# Substitutions in a nanobody directed at a Streptomyces ricin B lectin domain

A loop tyrosine, the last residue of a hydrophobic Phe-Val-Tyr run, is the landmark of the site examined here. The target is a ricin B lectin domain-containing protein from Streptomyces, possibly represented by just one domain, and the binder is a nanobody. All structures and binding outcomes are computational predictions, and none comes from an assay.

Target sequence: MAPIIPDGDYWIRNAAFEDLYVDLSGNSTAPNTPICGWELHKGANQKWHVTTTNGVNQYVIKSAAGDAFISQSDIRIYPPQIAGQPVPLQWSIEPVGENLFRIAFVYANGVITLPSNRKGTQLNLEEWIGERNQKWLFESA

Starting nanobody: QVQLQESGGGLVQAGGSLRLSCAASGSISSKNLAGWYRQAPGKQREFVAISWKETIMYAGSVKGRFTISRDNAKNTVYLQMNSLEPEDTAVYYCNVIKGLWLYWGQGTQVTVSA

Computed backbone of the complex, before any changes:
Amino acid sequence: MAPIIPDGDYWIRNAAFEDLYVDLSGNSTAPNTPICGWELHKGANQKWHVTTTNGVNQYVIKSAAGDAFISQSDIRIYPPQIAGQPVPLQWSIEPVGENLFRIAFVYANGVITLPSNRKGTQLNLEEWIGERNQKWLFESA
Amino acid sequence: QVQLQESGGGLVQAGGSLRLSCAASGSISSKNLAGWYRQAPGKQREFVAISWKETIMYAGSVKGRFTISRDNAKNTVYLQMNSLEPEDTAVYYCNVIKGLWLYWGQGTQVTVSA
Repeated sequence: MAPIIPDGDYWIRNAAFEDLYVDLSGNSTAPNTPICGWELHKGANQKWHVTTTNGVNQYVIKSAAGDAFISQSDIRIYPPQIAGQPVPLQWSIEPVGENLFRIAFVYANGVITLPSNRKGTQLNLEEWIGERNQKWLFESA
Repeated sequence: QVQLQESGGGLVQAGGSLRLSCAASGSISSKNLAGWYRQAPGKQREFVAISWKETIMYAGSVKGRFTISRDNAKNTVYLQMNSLEPEDTAVYYCNVIKGLWLYWGQGTQVTVSA
């Protein structure tokens, strides 16, 4: 049975860098705030409201810190960077192993990737190649 | 790189209709997600509609009144807005996802008078 992420709150952990979680930098909801890998401290900026939308396996991911959604930064550098934005963006969350998921641009090749184990590294959007740093665990918060 | 330009906005009385167009500077196809968002003064930009292949989704507040469509030969996305209400007053933005990038247009103003 293909697992589906139930609506709820989650700590989102990287599968390659297992001590690093998706973190809204500085607990800020300002547009283009970097979303980074950080050690778990369970603050609101690491708690994510994951909610299904009208589409199959499509979700909006909102910070518990406020009106910031996981989205793409407006800053045009390659690879595209992941940032908090006030506008919801739909993501496809798809199983890619036992309790492992990728977080993909809806209907495109890009997946949310943590490119380094250094805490504070901003997540980016890279083409799917199946490496563990493109895989995530959703742990009930 | 894709540049998007919306047009077709304007002033219309409640109950009226408008058709918005979003012309893309580069090739887009049904494989590229295209959508419409809107932003009223003092509010956050909100989802209106998206189209990708056979998938079409609408915000609940516009379902049944608005229709998204595409003419891929002309690289153009449309939003047909019927039964307009004053609450539909906003700047309307189109967007496209192509490759790894999300693109936005500059917006077109729609004003619905009572």

Numbering is sequential along each chain and follows no antibody scheme. Initially, the binder's CDR3 lies against a target surface that includes Gln72, Arg76, Pro80 and Phe105, while CDR1 and CDR2 meet the landmark, Tyr107. Each candidate is built from and compared with the incumbent, the best design so far, and its substitutions carry forward only if it replaces that design.

## 1. Leu100Gly

Binder Leu100, in CDR3, rests against target Tyr78, Pro80, Leu125, Glu126 and Glu127, and its backbone hydrogen-bonds to Gln72. Variant Leu100Gly is predicted to be strongly affinity-lowering. It yields no reliable model of the complex. Glycine probably leaves a largely hydrophobic niche empty and makes the loop more flexible.

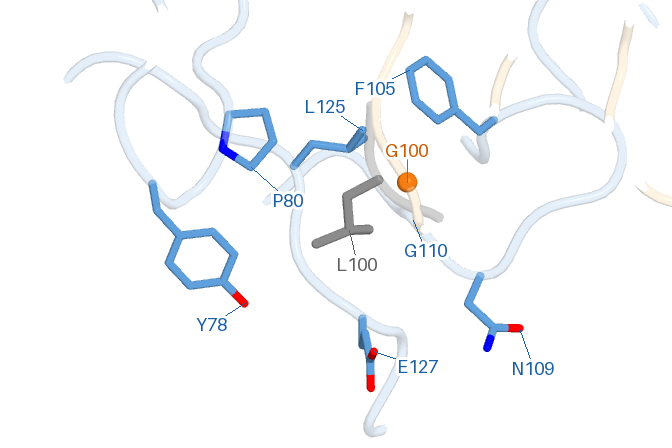
Leu100Gly, laid onto the earlier design's pose, is shown near target Tyr78, Pro80 and Leu125, with the old side chain gray, the new residue orange and target residues blue. Each close-up shows one of several predicted models, with close polar atoms joined by dashes; the text follows the consensus of the predictions, so the two can differ.

## 2. Ile97Ala

Ile97, also in the binder's CDR3, contacts target Phe105. In the model, Ile97Ala renders the binder less sticky toward the target. Its placement becomes uncertain, plausibly because a methyl group is too short to reach the aromatic ring.

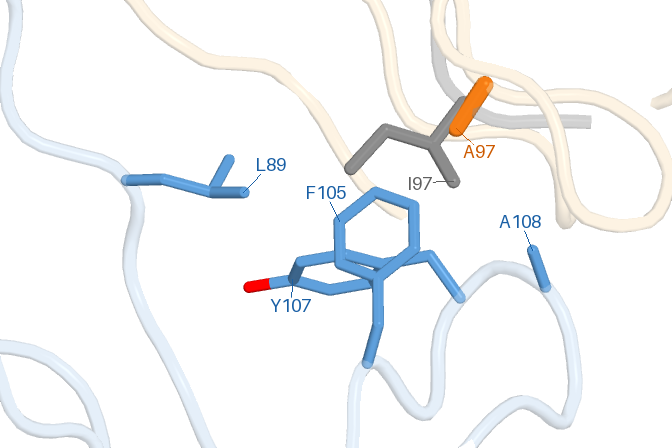
Ile97Ala is shown with target Leu89, Phe105 and Tyr107.

## 3. Leu100Ser

This candidate places serine where binder Leu100 meets target Tyr78, Pro80 and Leu125. For Leu100Ser, the predicted binding verdict is strongly unfavorable. No dependable arrangement emerges. A small hydroxyl-bearing side chain seems a poor replacement for leucine's nonpolar bulk.

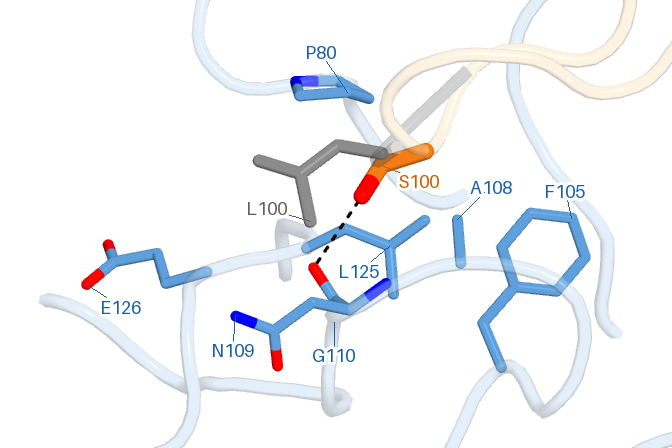
Leu100Ser is shown with target Pro80, Phe105 and Leu125.

## 4. Gly99Leu and Leu102Tyr

In the binder's CDR3, Gly99 grazes target Phe105 and Ala108, while the Leu102 backbone hydrogen-bonds to target Gln72 and Arg76. The variant combining Gly99Leu and Leu102Tyr is predicted to lower affinity sharply. The complex cannot be modelled with confidence. Added bulk at either position, or the loss of glycine's backbone freedom, could distort the loop.

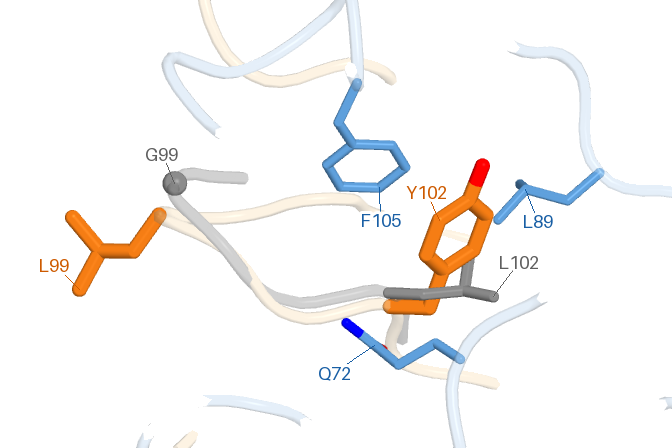
Gly99Leu and Leu102Tyr are shown with target Gln72, Leu89 and Phe105.

## 5. Trp101Lys

Binder Trp101, in CDR3, lies against target Gln72, Arg76, Ile77 and Pro80. Trp101Lys is expected to make the binder far less sticky. The prediction settles on no convincing pose. Lysine lacks the broad indole face and would bring a positive charge near Arg76, and both effects may contribute.

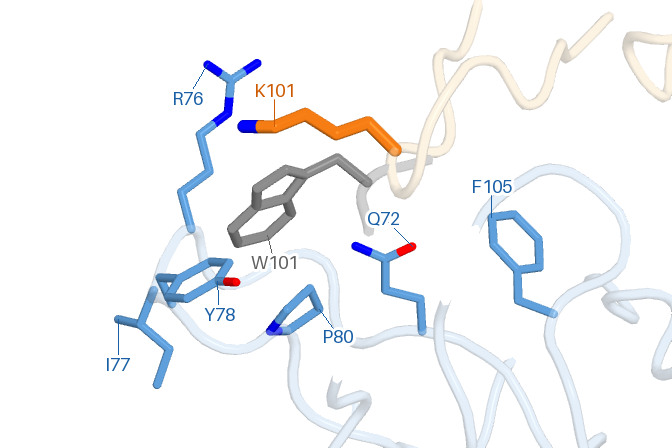
Trp101Lys is shown with target Gln72, Arg76, Ile77 and Pro80.

## 6. Leu100Gln

Glutamine replaces binder Leu100 beside target Tyr78, Pro80 and Leu125. Looking at Leu100Gln, the computed verdict on binding is strongly unfavorable. The binder's position is again unresolved. Glutamine is close to leucine in size, which suggests that the niche requires nonpolar character as well as volume.

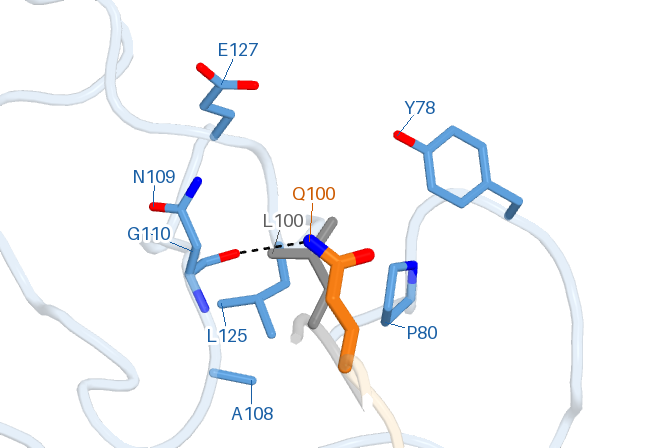
Leu100Gln is shown with target Tyr78, Pro80, Leu125 and Glu127.

## 7. Leu102Asn and Tyr103Gln

Binder Leu102 makes backbone hydrogen bonds to target Gln72 and Arg76, and its CDR3 neighbor Tyr103 brushes Arg76. The variant with Leu102Asn and Tyr103Gln is predicted to be strongly affinity-lowering. No trustworthy complex results. The backbone bonds could in principle survive, so the original side chains may help hold the loop in shape, although their roles are not separated here.

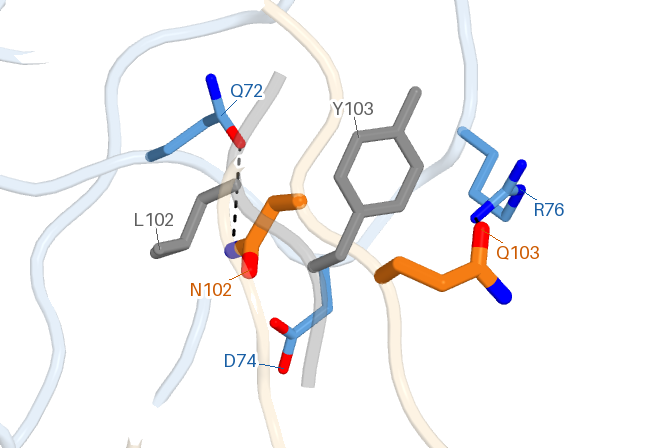
Leu102Asn and Tyr103Gln are shown with target Gln72, Asp74 and Arg76.

## 8. Trp52His

Trp52, in the binder's CDR2, sits against target Tyr107. In the model, Trp52His renders the binder stickier, and this candidate becomes the incumbent. Histidine retains the Tyr107 contact, and binder framework residue Arg45 gains one with target Pro88. The smaller ring may let the binder settle more comfortably, but the contacts alone do not establish a cause.

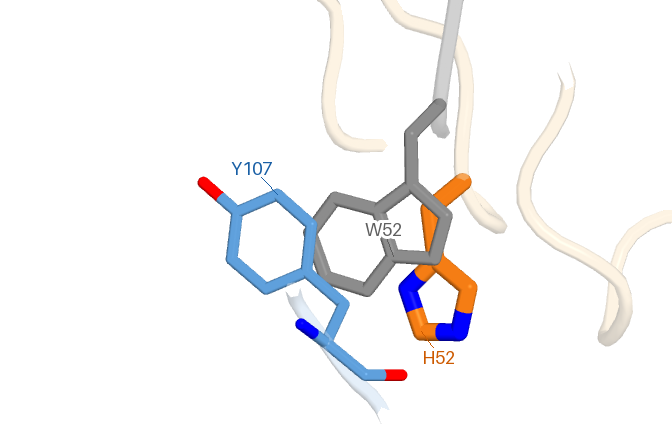
Trp52His is shown with target Tyr107.

## 9. Leu100Phe and Trp101Asn

Binder Leu100 touches target Tyr78, Pro80, Leu125 and Glu126, while Trp101 covers Gln72, Arg76, Ile77 and Pro80. For Leu100Phe with Trp101Asn, the predicted binding verdict is strongly unfavorable. The pair gives no credible pose. Losing the indole might suffice, as candidate 5 suggests, so phenylalanine cannot be judged on its own.

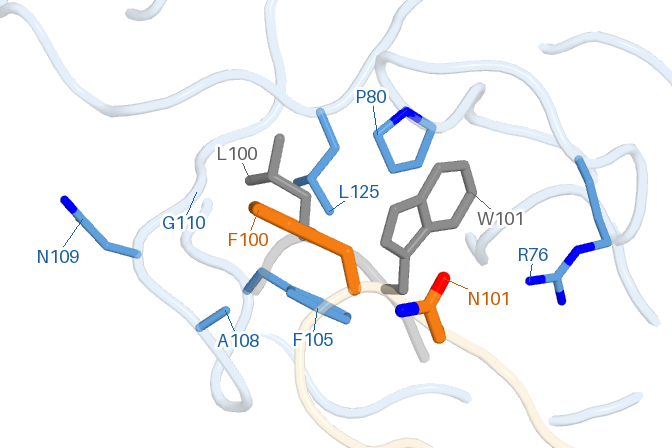
Leu100Phe and Trp101Asn are shown with target Arg76, Pro80 and Leu125.

## 10. Ile50Lys and Ala59Gln

In the binder's CDR2, Ile50 only skims target Gln58, Gln90 and Val106, and Ala59 has no persistent target contact. The variant carrying Ile50Lys and Ala59Gln is predicted to be affinity-enhancing and becomes the incumbent.

Lys50 hydrogen-bonds to target Gln58 and Gln90, whereas Gln59 makes no lasting contact. Binder Met57 gains target Gly55, while binder Arg45, Phe47 and Thr55 lose target Pro88, Gln90 and Tyr107, respectively. A long hydrogen-bond donor plausibly suits the glutamine amides, though this pairing does not isolate its effect.

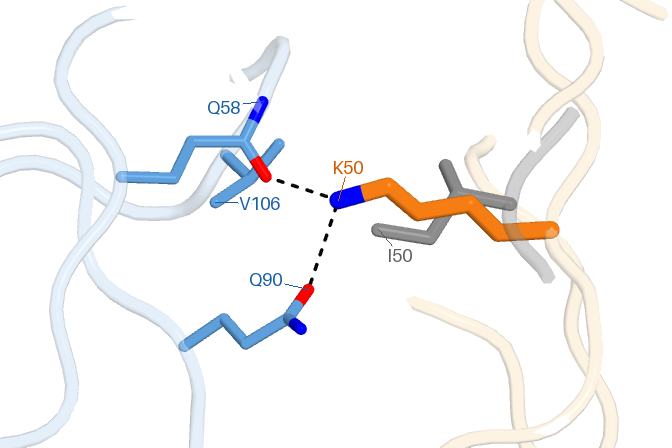
Ile50Lys is shown with target Gln58, Gln90 and Val106.

## 11. Lys50Ile

This substitution reverts binder Lys50, the partner of target Gln58 and Gln90, while retaining Gln59. Lys50Ile leaves the binder less sticky in the prediction. Isoleucine has only marginal contact with Gln90, and the hydrogen bonds disappear. Binder Phe47 and Thr55 recover their contacts, and Met57 trades target Gly55 for Gln58, evidently without compensating. The comparison supports a benefit from lysine itself.

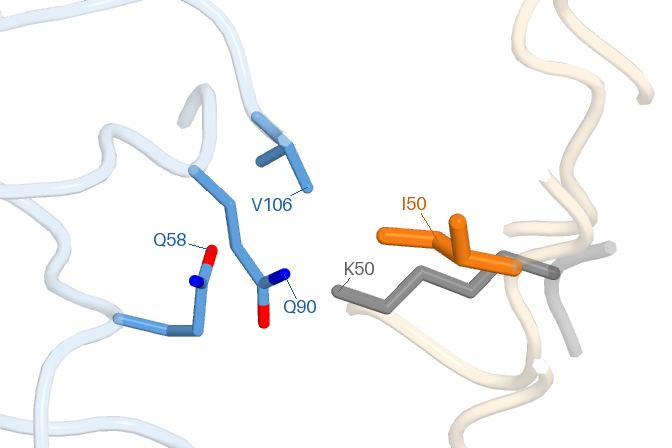
Lys50Ile is shown with target Gln58, Gln90 and Val106.

## 12. Lys50Ser and Leu100Ile

Binder Lys50 bonds to target Gln58 and Gln90, and Leu100 occupies the niche around target Pro80 and Leu125. Looking at Lys50Ser with Leu100Ile, the computed binding verdict is unfavorable.

Ser50 has no stable target contact, and binder Met57 loses target Gly55. Ile100 preserves leucine's contacts, including the backbone bond to target Gln72, against which binder Leu102 now also rests. Serine's short reach is the likelier cause, although a cost from isoleucine is not excluded.

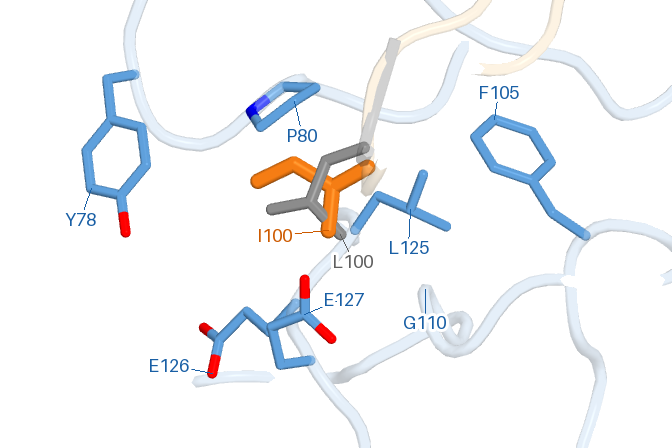
Leu100Ile is shown with target Tyr78, Pro80, Leu125 and Glu126.

## 13. Ile97Leu

Leucine replaces binder Ile97, the CDR3 partner of target Phe105. Variant Ile97Leu is predicted to be roughly affinity-preserving, and the incumbent keeps Ile97.

Leu97 still meets Phe105. Binder Leu33 shifts from target Tyr107 to Phe105, Tyr37 and Phe47 engage target Gln90, and Leu102 loses its backbone bond to target Arg76. Together with the alanine result, this suggests that nonpolar size matters more here than the branching pattern.

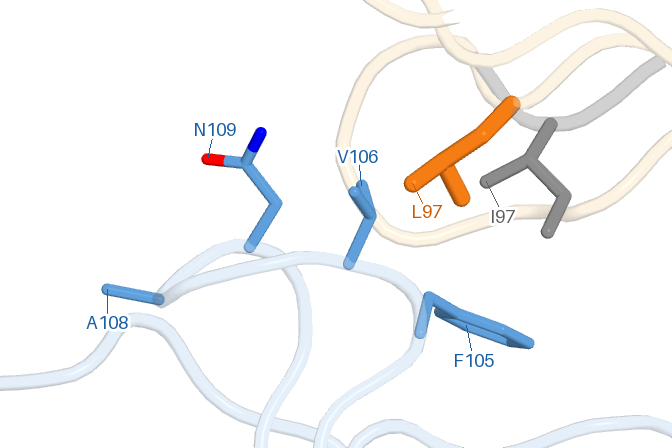
Ile97Leu is shown with target Phe105, Val106 and Ala108.

## 14. Lys31Asp and Leu33Glu

In the binder's CDR1, Lys31 has no consistent target contact, while Leu33 leans on target Val106 and Tyr107. Together, Lys31Asp and Leu33Glu are expected to make the binder less sticky. Asp31 remains unengaged and Glu33 only grazes Tyr107, although binder Thr55 gains contact with that ring. A carboxylate probably suits this hydrophobic patch poorly, but the charge reversal at position 31 may also matter.

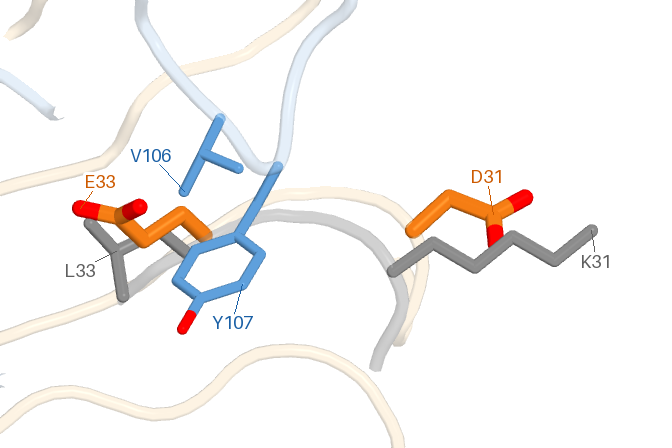
Lys31Asp and Leu33Glu are shown with target Val106 and Tyr107.

## 15. Lys53Glu and Met57Ile

In the binder's CDR2, Lys53 makes no sustained target contact, and Met57 lies against target Asn54 and Gly55. For Lys53Glu with Met57Ile, the predicted binding verdict is favorable, and the candidate becomes the incumbent.

Glu53 remains unengaged, Ile57 lightly touches target Asn54, Gly55 and Tyr107, and binder Phe47 regains target Gln90. These contacts do not clearly explain the gain, and neither substitution can be credited alone.

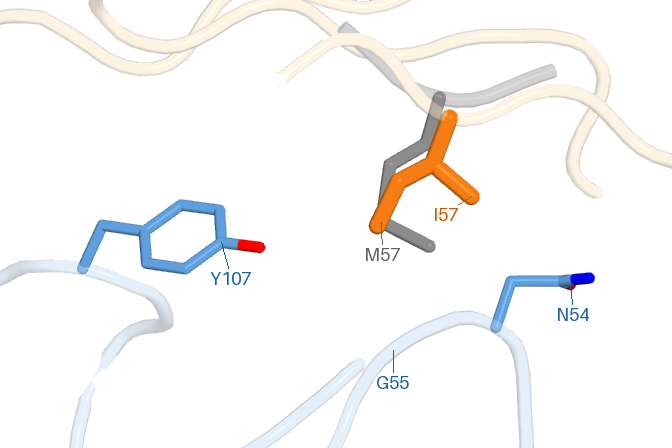
Met57Ile is shown with target Asn54, Gly55 and Tyr107.

## 16. Leu100Tyr and Tyr103Phe

Binder Leu100 fills its niche by target Tyr78, Pro80 and Leu125, and Tyr103 now rests on target Arg76. The variant with Leu100Tyr and Tyr103Phe is predicted to lower affinity sharply. No reliable binding geometry is found. Tyrosine may be too bulky for the niche, though the hydroxyl lost at position 103 could contribute.

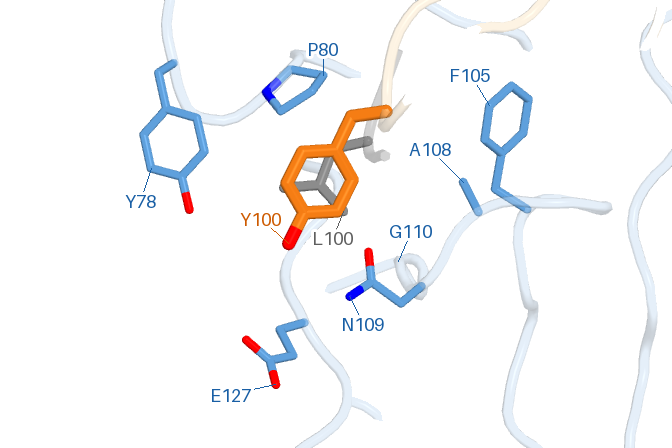
Leu100Tyr is shown with target Tyr78, Pro80, Phe105 and Glu127.

## The final design and the preferences of the site

The best design is candidate 15, which carries Ile50Lys, Trp52His, Lys53Glu, Met57Ile and Ala59Gln. It is predicted to bind far better than the starting nanobody, and its interface is modelled with confidence.

Final nanobody: QVQLQESGGGLVQAGGSLRLSCAASGSISSKNLAGWYRQAPGKQREFVAKSHEETIIYQGSVKGRFTISRDNAKNTVYLQMNSLEPEDTAVYYCNVIKGLWLYWGQGTQVTVSA

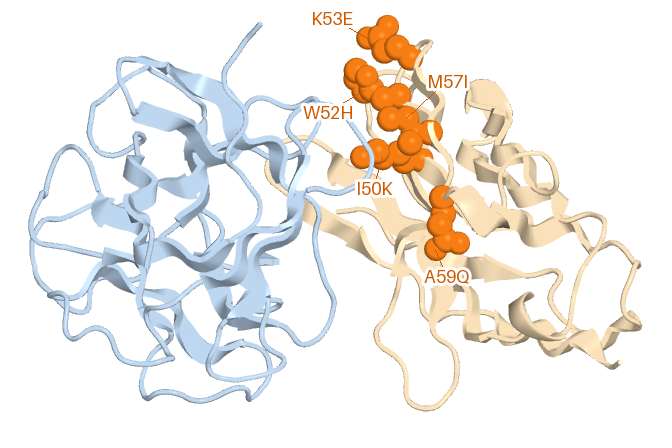
The whole final complex is shown with the target pale blue, the binder pale orange and the side chains that differ from the start as orange spheres.

The predictions favor preserving the binder's hydrophobic CDR3. Position 100 suits a medium-sized aliphatic side chain against target Tyr78, Pro80 and Leu125, with leucine best supported and isoleucine retaining the contacts. Position 101 favors tryptophan against target Arg76 and Pro80, and position 97 accepts isoleucine or leucine against Phe105. The backbone at binder positions 100 and 102 bonds to target Gln72.

Outside CDR3, the predictions favor lysine at binder position 50, which reaches target Gln58, Gln90 and, in the final model, the Asn54 backbone. Histidine is preferred to tryptophan at position 52 beside target Tyr107, and Leu33 supplies a nonpolar partner for target Val106 and Tyr107. Binder Glu53 and Ile57 are supported only as a pair, and Gln59 has no demonstrated benefit of its own.

The predictions argue against glycine or polar residues at binder position 100, alanine at 97, lysine at 101, and side chains at 50 that cannot bond to the glutamines. On the less specific evidence of paired substitutions, they also discourage aromatic residues at 100, acidic replacements in CDR1, and disturbing Gly99, Leu102 or Tyr103.